# Substitutions in a minibinder against a bacterial HEPN domain-containing protein

The binder covers a mostly helical surface of a bacterial HEPN domain-containing protein, where aromatic and aliphatic side chains lie among charged ones and loops border the helices. It is a 69-residue minibinder with two helices joined by a loop. All structures and binding effects described here are computed rather than measured.

Target sequence: MNLEFEKCLKRGKIKPFSRGKFLAPKEMQTAKNDLKSAQVSFKQDNYKWAAIQCYYSMFHSGRALLFNKNFQEKSHYCLIVALRSLYVDKGKLSFQLIEALQKAKTLREEADYYDRWSQEATEFLLDQAREFLQTVKNLLKLK

Starting binder: MRRRRRSRRDRRDRRILRALFAALRAFQRYMRRNAGANGNSEDRRAYRRFSDAVFRIFFDYARRRQREQ

Below, residues numbered up to 69 belong to the binder, and those with higher numbers belong to the target. Each mutant is made from, and compared with, the best design so far. Its substitutions are kept only where stated.

## 1. N38S and R65Q

N38S replaces a loop asparagine that hydrogen-bonds to the backbone of target Val88, and R65Q replaces a second-helix arginine lying against target Arg116. The variant is predicted to bind about as well as the starting design. Ser38 bonds instead to the Leu93 and Phe95 backbone, apparently an even exchange. Gln65 still meets Arg116, without the charge repulsion but to no evident benefit.

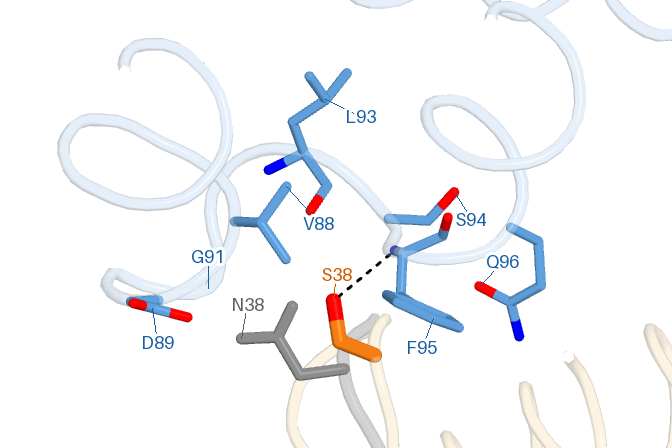
N38S near target Val88, Leu93 and Phe95, with the old side chain gray, the new one orange and target residues blue. The close-ups each come from a single predicted structure, whose polar contacts are dashed; some don't hold up in repeat predictions, and the text doesn't count them.

## 2. R44Q and R63E

R44Q and R63E replace second-helix arginines that respectively rest on target Phe95 and graze Tyr114. In the model, this mutant looks like an improvement. Gln44 keeps the Phe95 contact, and Glu63 reaches Tyr113. Reducing the positive charge of an arginine-rich binder may help, although neither substitution is tested alone. Both are carried forward.

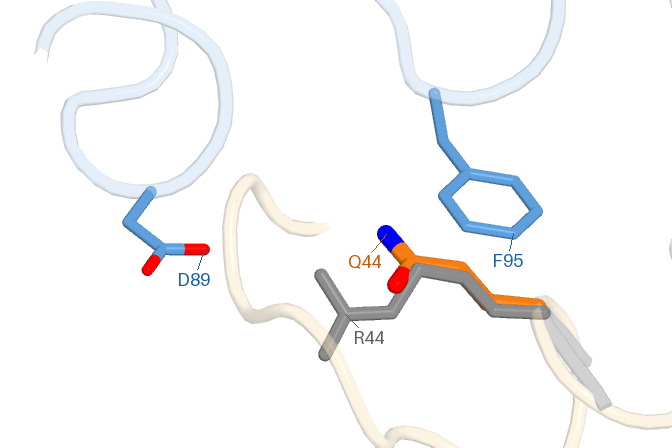
R44Q beside target Asp89 and Phe95.

## 3. A37N, R56G and A62I

A37N alters a loop residue that brushes target Gly91. In the second helix, R56G removes an arginine with no lasting target contact, and A62I enlarges a neighbor of Tyr114. The calculations suggest poorer binding. Asn37 bonds to the Gly91 backbone and Ile62 adds Trp117, so the new contacts do not explain the decline. Glycine may destabilize the helix.

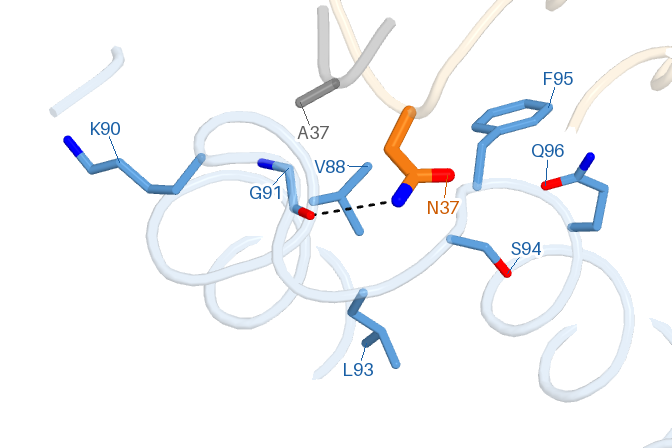
A37N near target Gly91, Leu93 and Ser94.

## 4. L17Y and F21M

L17Y and F21M change the first helix, where Leu17 touches target Glu120 and Phe21 covers Glu120, Ala121 and Phe124. With these substitutions, the interface is expected to become much weaker. Tyr17 stays on Glu120, but Met21 loses Ala121. A flexible chain may fill this patch less well than a flat ring, though the bulkier tyrosine could also contribute.

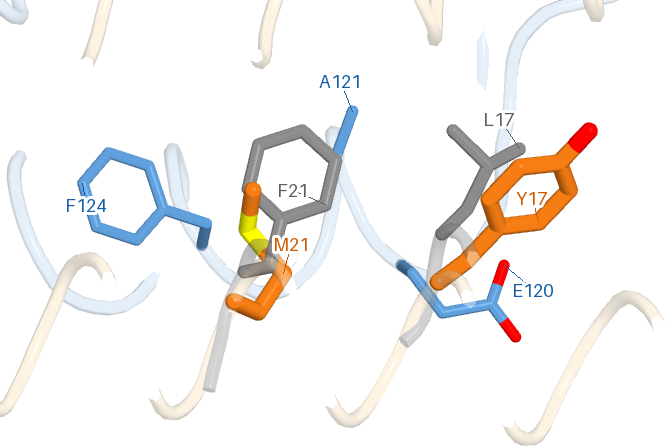
F21M and L17Y against target Glu120, Ala121 and Phe124.

## 5. A37N, I57Q and F59L

A37N again changes the alanine beside target Gly91, I57Q changes a residue outside the interface, and F59L removes a ring contacting Thr106, Leu107 and Tyr114. The variant is predicted to bind about equally well. Asn37 rests against Ser94, Gln57 stays clear of the target, and Leu59 meets Leu107 and Glu110. Position 59 apparently does not need an aromatic ring.

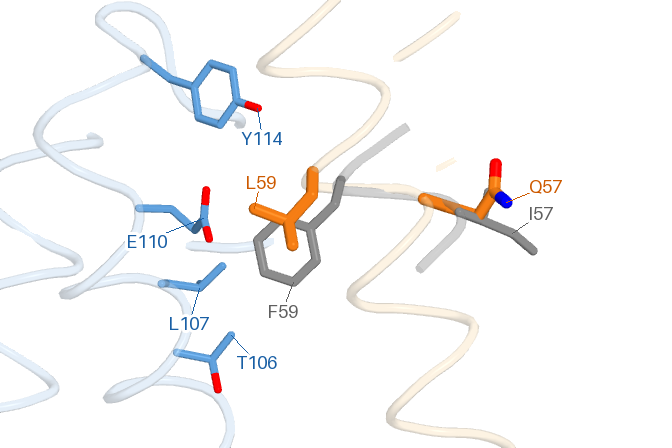
F59L and I57Q, with target Thr106, Leu107, Glu110 and Tyr114.

## 6. A37N, F58V and F59L

A37N and F59L, at the same sites, are now combined with F58V, which shrinks a side chain touching target Leu107, Ser118 and Ala121. Computationally, this mutant looks like a step forward. Val58 retains Leu107 and Ala121, Leu59 meets Leu107 and Glu110, and Asn37 makes a backbone hydrogen bond with Gln96.

Smaller side chains may let the second helix settle more comfortably. The difference from mutant 5 could reflect Val58, the retention of Ile57, or both. All three substitutions are carried forward.

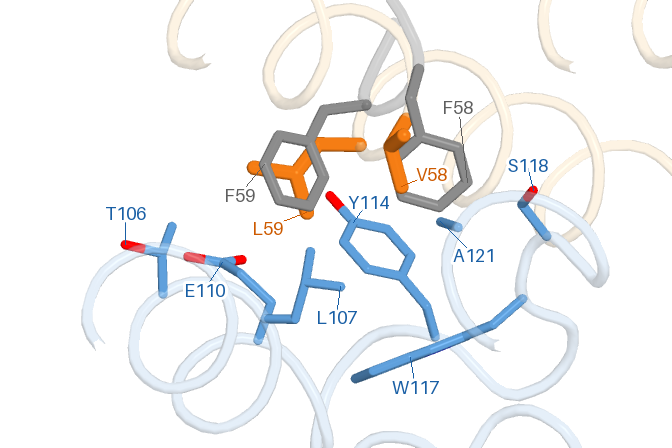
F58V and F59L near target Leu107, Glu110 and Ala121.

## 7. M31L, A62I and R65A

M31L changes a first-helix contact with target Gln96, while A62I and R65A change the neighbors of Tyr114 and Arg116. Modelling suggests essentially unchanged binding. Leu31 adds Phe95, Ile62 adds Ala111 and Trp117, and Ala65 only skims Arg116. These gains may be offset elsewhere, since binder Val58 leaves Leu107 and hydrogen bonds to Lys103 and Asp115 disappear.

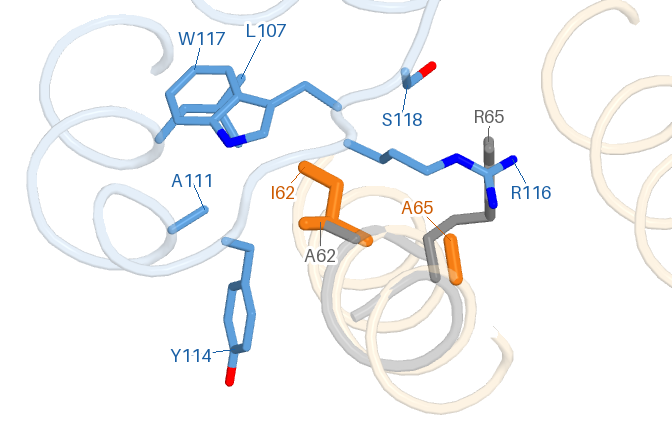
A62I and R65A near target Tyr114, Arg116 and Trp117.

## 8. Y30E and D52N

Y30E changes a first-helix residue without a stable target contact. D52N neutralizes a second-helix aspartate that forms a salt bridge with target Lys103 but lies near Glu99. The predicted interface becomes neither stronger nor weaker. Glu30 remains uninvolved, and Asn52 hydrogen-bonds to Lys103. Losing both an attraction and a repulsion plausibly balances out.

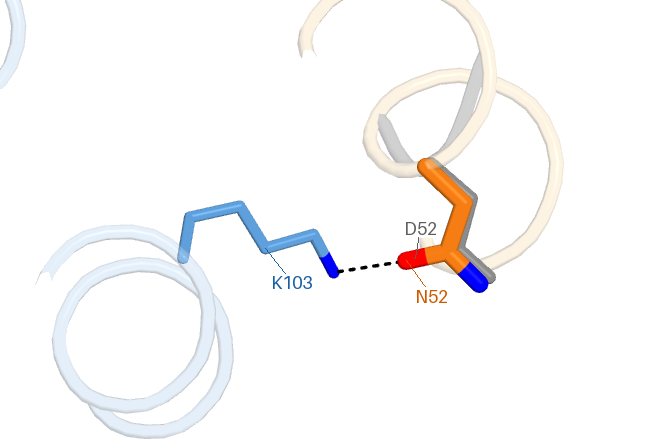
D52N facing target Lys103.

## 9. A35S and D52N

D52N again replaces the partner of target Lys103, this time with A35S at a loop position away from the target. The variant is expected to bind about as well. Ser35 gains no contact and Asn52 again bonds to Lys103, supporting the inference that a neutral acceptor suffices there.

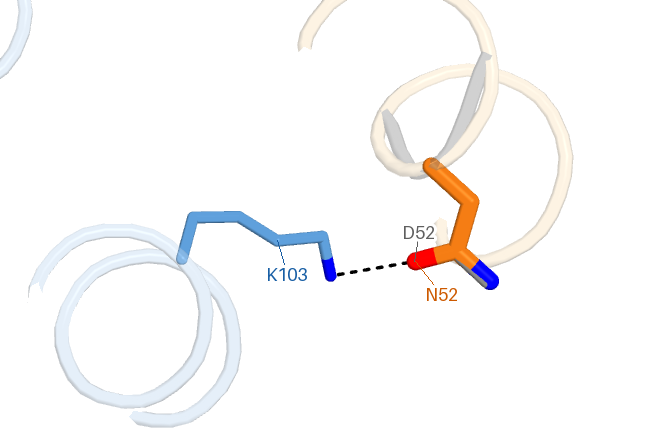
D52N beside target Lys103.

## 10. G39P, R65A and Q66N

G39P replaces a noncontacting loop glycine, and R65A shortens the neighbor of target Arg116. Q66N shortens a residue that touches Tyr114 and hydrogen-bonds to Asp115. In the model, this mutant looks like a draw. Pro39 gains Phe95 and Ala65 stays against Arg116, while Asn66 keeps only Tyr114. Binder Asn38 also loses its backbone bonds to the target, so gains and losses may cancel.

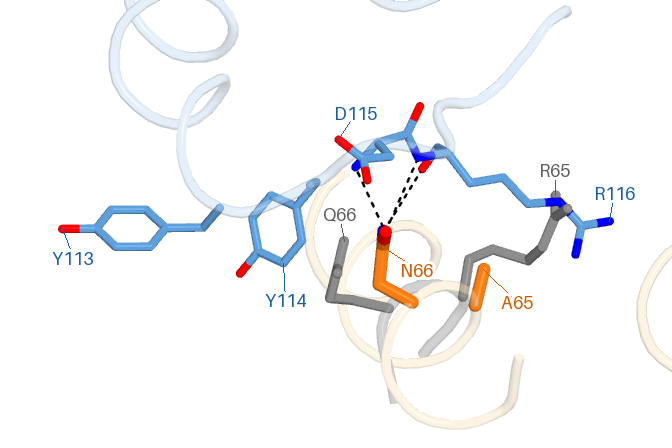
Q66N and R65A near target Tyr114, Asp115 and Arg116.

## 11. M31L and A62I

M31L and A62I change the contacts with target Gln96 and Tyr114, now with Arg65 retained. The calculations suggest little change in binding. Leu31 adds Phe95 and Ile62 adds Trp117, but the same outside contacts are lost as in mutant 7. The similar outcomes imply that Arg65 matters little here.

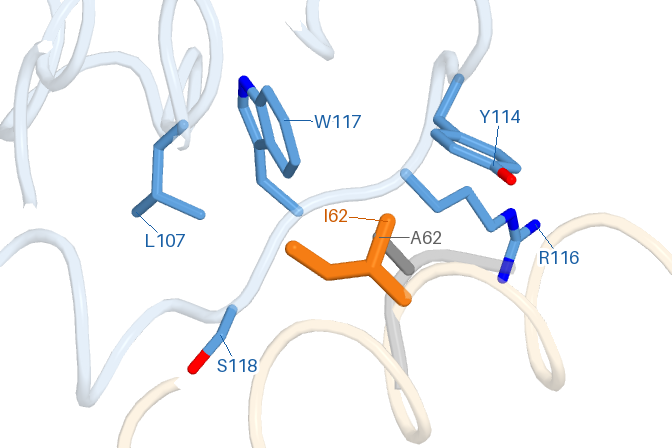
A62I beside target Tyr114 and Trp117.

## 12. R32Y and D52E

R32Y replaces the first-helix salt bridge to target Glu131, and D52E lengthens the partner of Lys103. With this pair, the modelled interface stays about as strong. Tyr32 hydrogen-bonds to Ser94 and Glu131 and leans on Gln96, whereas Glu52 hardly reaches Lys103. The tyrosine's contacts may compensate for the lost salt bridges.

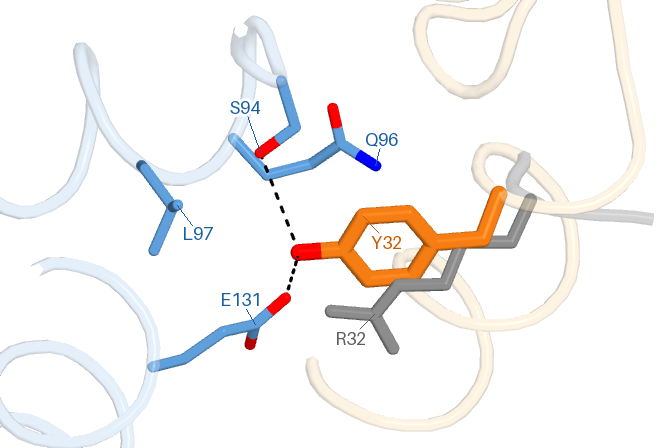
R32Y near target Ser94, Gln96 and Glu131.

## 13. L24F and R48M

L24F enlarges a first-helix contact with target Phe124. R48M replaces a second-helix arginine that lies against Phe95, near Arg84, and forms a salt bridge with Glu99. The variant is predicted to bind much worse. Phe24 still meets Phe124, but Met48 touches only Glu99, and binder Met31 and Asn38 lose contacts. Crowding at position 24 or lost cover on Phe95 could be responsible.

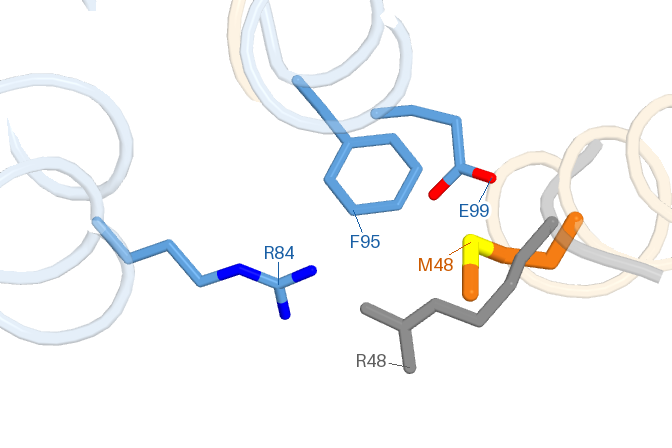
R48M near target Arg84, Phe95 and Glu99.

## 14. L24K and R48P

L24K puts a charge in place of the leucine on target Phe124, and R48P replaces the arginine spanning Phe95 and Glu99. Computationally, this mutant looks like a large step backward. No reliable bound arrangement emerges, so new contacts cannot be assigned. Lysine in a nonpolar patch and proline within a helix are both plausible causes.

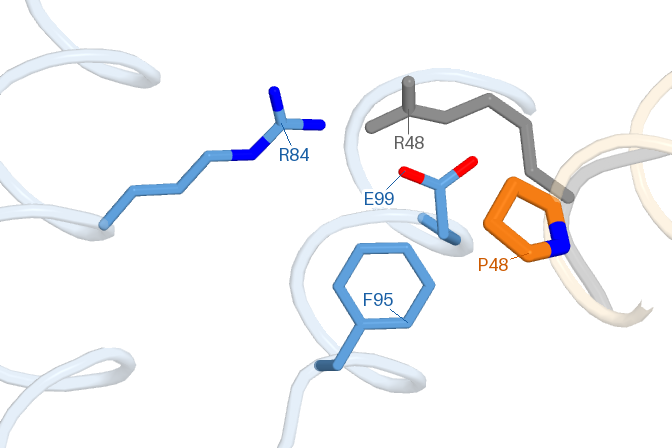
R48P laid onto the earlier design's pose, near target Arg84, Phe95 and Glu99.

## 15. Y47F and F55M

Y47F removes the hydroxyl from a ring contacting target Phe95, Gln96 and Glu99. F55M replaces another second-helix ring, which spans Lys103, Leu107, Phe124 and Leu125. Modelling suggests poorer binding. Phe47 keeps its partners, while Met55 loses Phe124 and Leu125. Incomplete filling of this hydrophobic site is the likelier cause, although the hydroxyl may also matter.

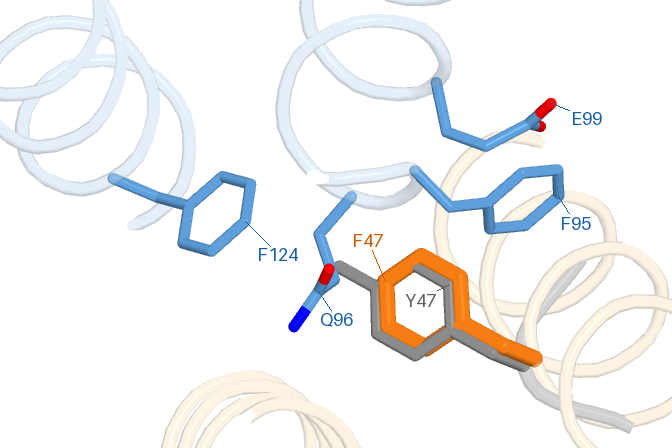
Y47F against target Phe95, Gln96 and Glu99.

## 16. N37Y, A46R and A62M

N37Y changes the loop residue bonded to target Gln96, A46R a noncontacting helix position, and A62M the neighbor of Tyr114. The interface is expected to remain about as strong. Tyr37 trades the hydrogen bond for contact with Leu93 and Ser94, and Arg46 stays off the target. Met62 adds Trp117, but binder Val58 again leaves Leu107, perhaps cancelling the gain.

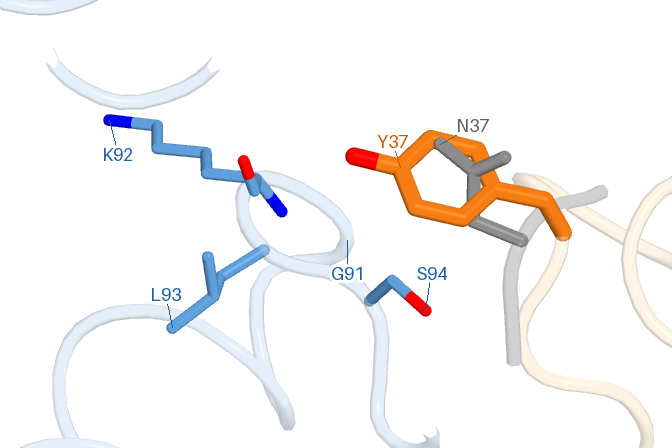
N37Y near target Leu93 and Ser94.

## 17. R48L, A62M and Q69V

R48L replaces the arginine on target Phe95 and Glu99, and A62M again enlarges the neighbor of Tyr114. Q69V changes the terminal residue, which brushes Asp115 and Arg116. The variant is predicted to bind comparably. Leu48 keeps both partners without a salt bridge, Met62 adds Trp117, and Val69 remains marginal. The charge at position 48 thus seems dispensable here, which directs suspicion toward position 24 in mutants 13 and 14.

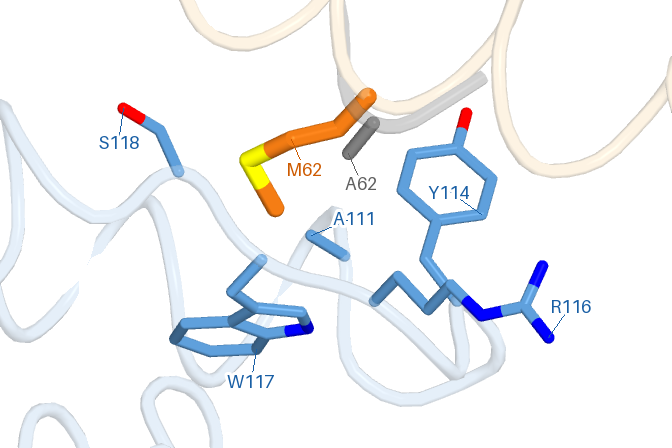
A62M near target Tyr114 and Trp117.

## 18. F21H, Q28Y and R32E

All three substitutions lie in the first helix. F21H changes the ring over target Glu120, Ala121 and Phe124. Q28Y replaces a glutamine touching Gln96 and Phe124 and bonded to Gln128, and R32E reverses the charge facing Glu131. In the model, this mutant looks like a major setback. His21 loses Glu120, while Tyr28 retains the glutamine's contacts. Glu32 bonds to Ser94 but sits near the similarly charged Glu131. That repulsion and a more polar ring at position 21 may both contribute.

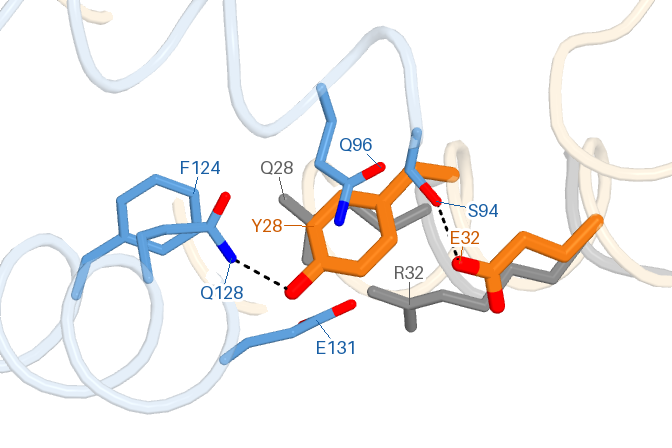
Q28Y and R32E near target Gln96, Gln128 and Glu131.

## 19. N38S, Y61F and A62K

N38S replaces the asparagine bonded to the backbone of target Val88 and Phe95. Y61F alters a second-helix ring against Trp117 and Ser118, and A62K the neighbor of Tyr114. The calculations suggest weaker binding. Ser38 keeps the Phe95 bond, Lys62 adds a bond to the Arg116 backbone, and Phe61 disengages. Since N38S was tolerated in mutant 1, the lost Tyr61 contacts or a lysine near Arg116 seem likelier causes.

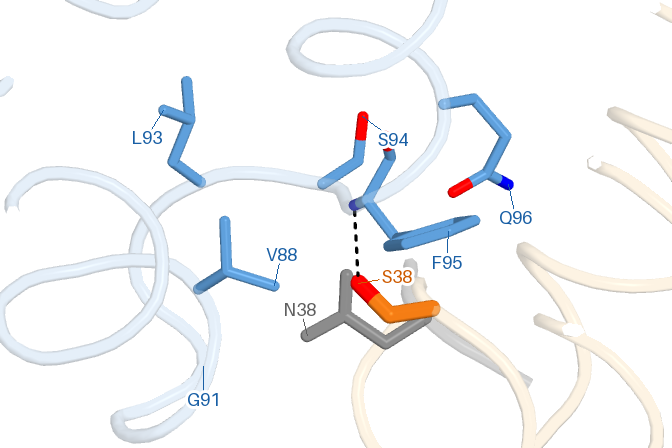
N38S near target Val88, Ser94 and Phe95.

## The best design and what the target favors

Mutant 6 is the best design overall, carrying A37N, R44Q, F58V, F59L and R63E. It has a confidently modelled interface and is predicted to bind better than the starting design.

Final binder: MRRRRRSRRDRRDRRILRALFAALRAFQRYMRRNAGNNGNSEDQRAYRRFSDAVFRIVLDYAERRQREQ

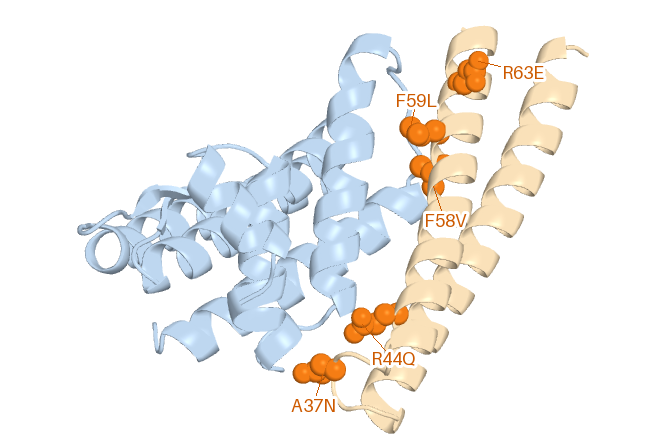
The final complex, with the target pale blue, the binder pale orange and side chains that differ from the start as orange spheres.

Because every mutant combines substitutions, preferences at single positions remain inferences. The predictions favor a hydrophobic center, with binder Phe21, Leu24 and Phe55 around target Phe124, and modest aliphatic side chains at 58 and 59 against Leu107. They also favor keeping Tyr47 against Phe95 and Tyr61 against Trp117.

The polar rim appears more permissive. Position 52 accepts aspartate or asparagine opposite Lys103, position 32 arginine or tyrosine opposite Glu131, and position 48 arginine or leucine across Phe95 and Glu99. Larger nonpolar residues at 62 add contacts without a predicted gain. The predictions argue against replacing the central phenylalanines, adding bulk or charge at 24, placing an acid opposite Glu131, and introducing glycine or proline within the second helix.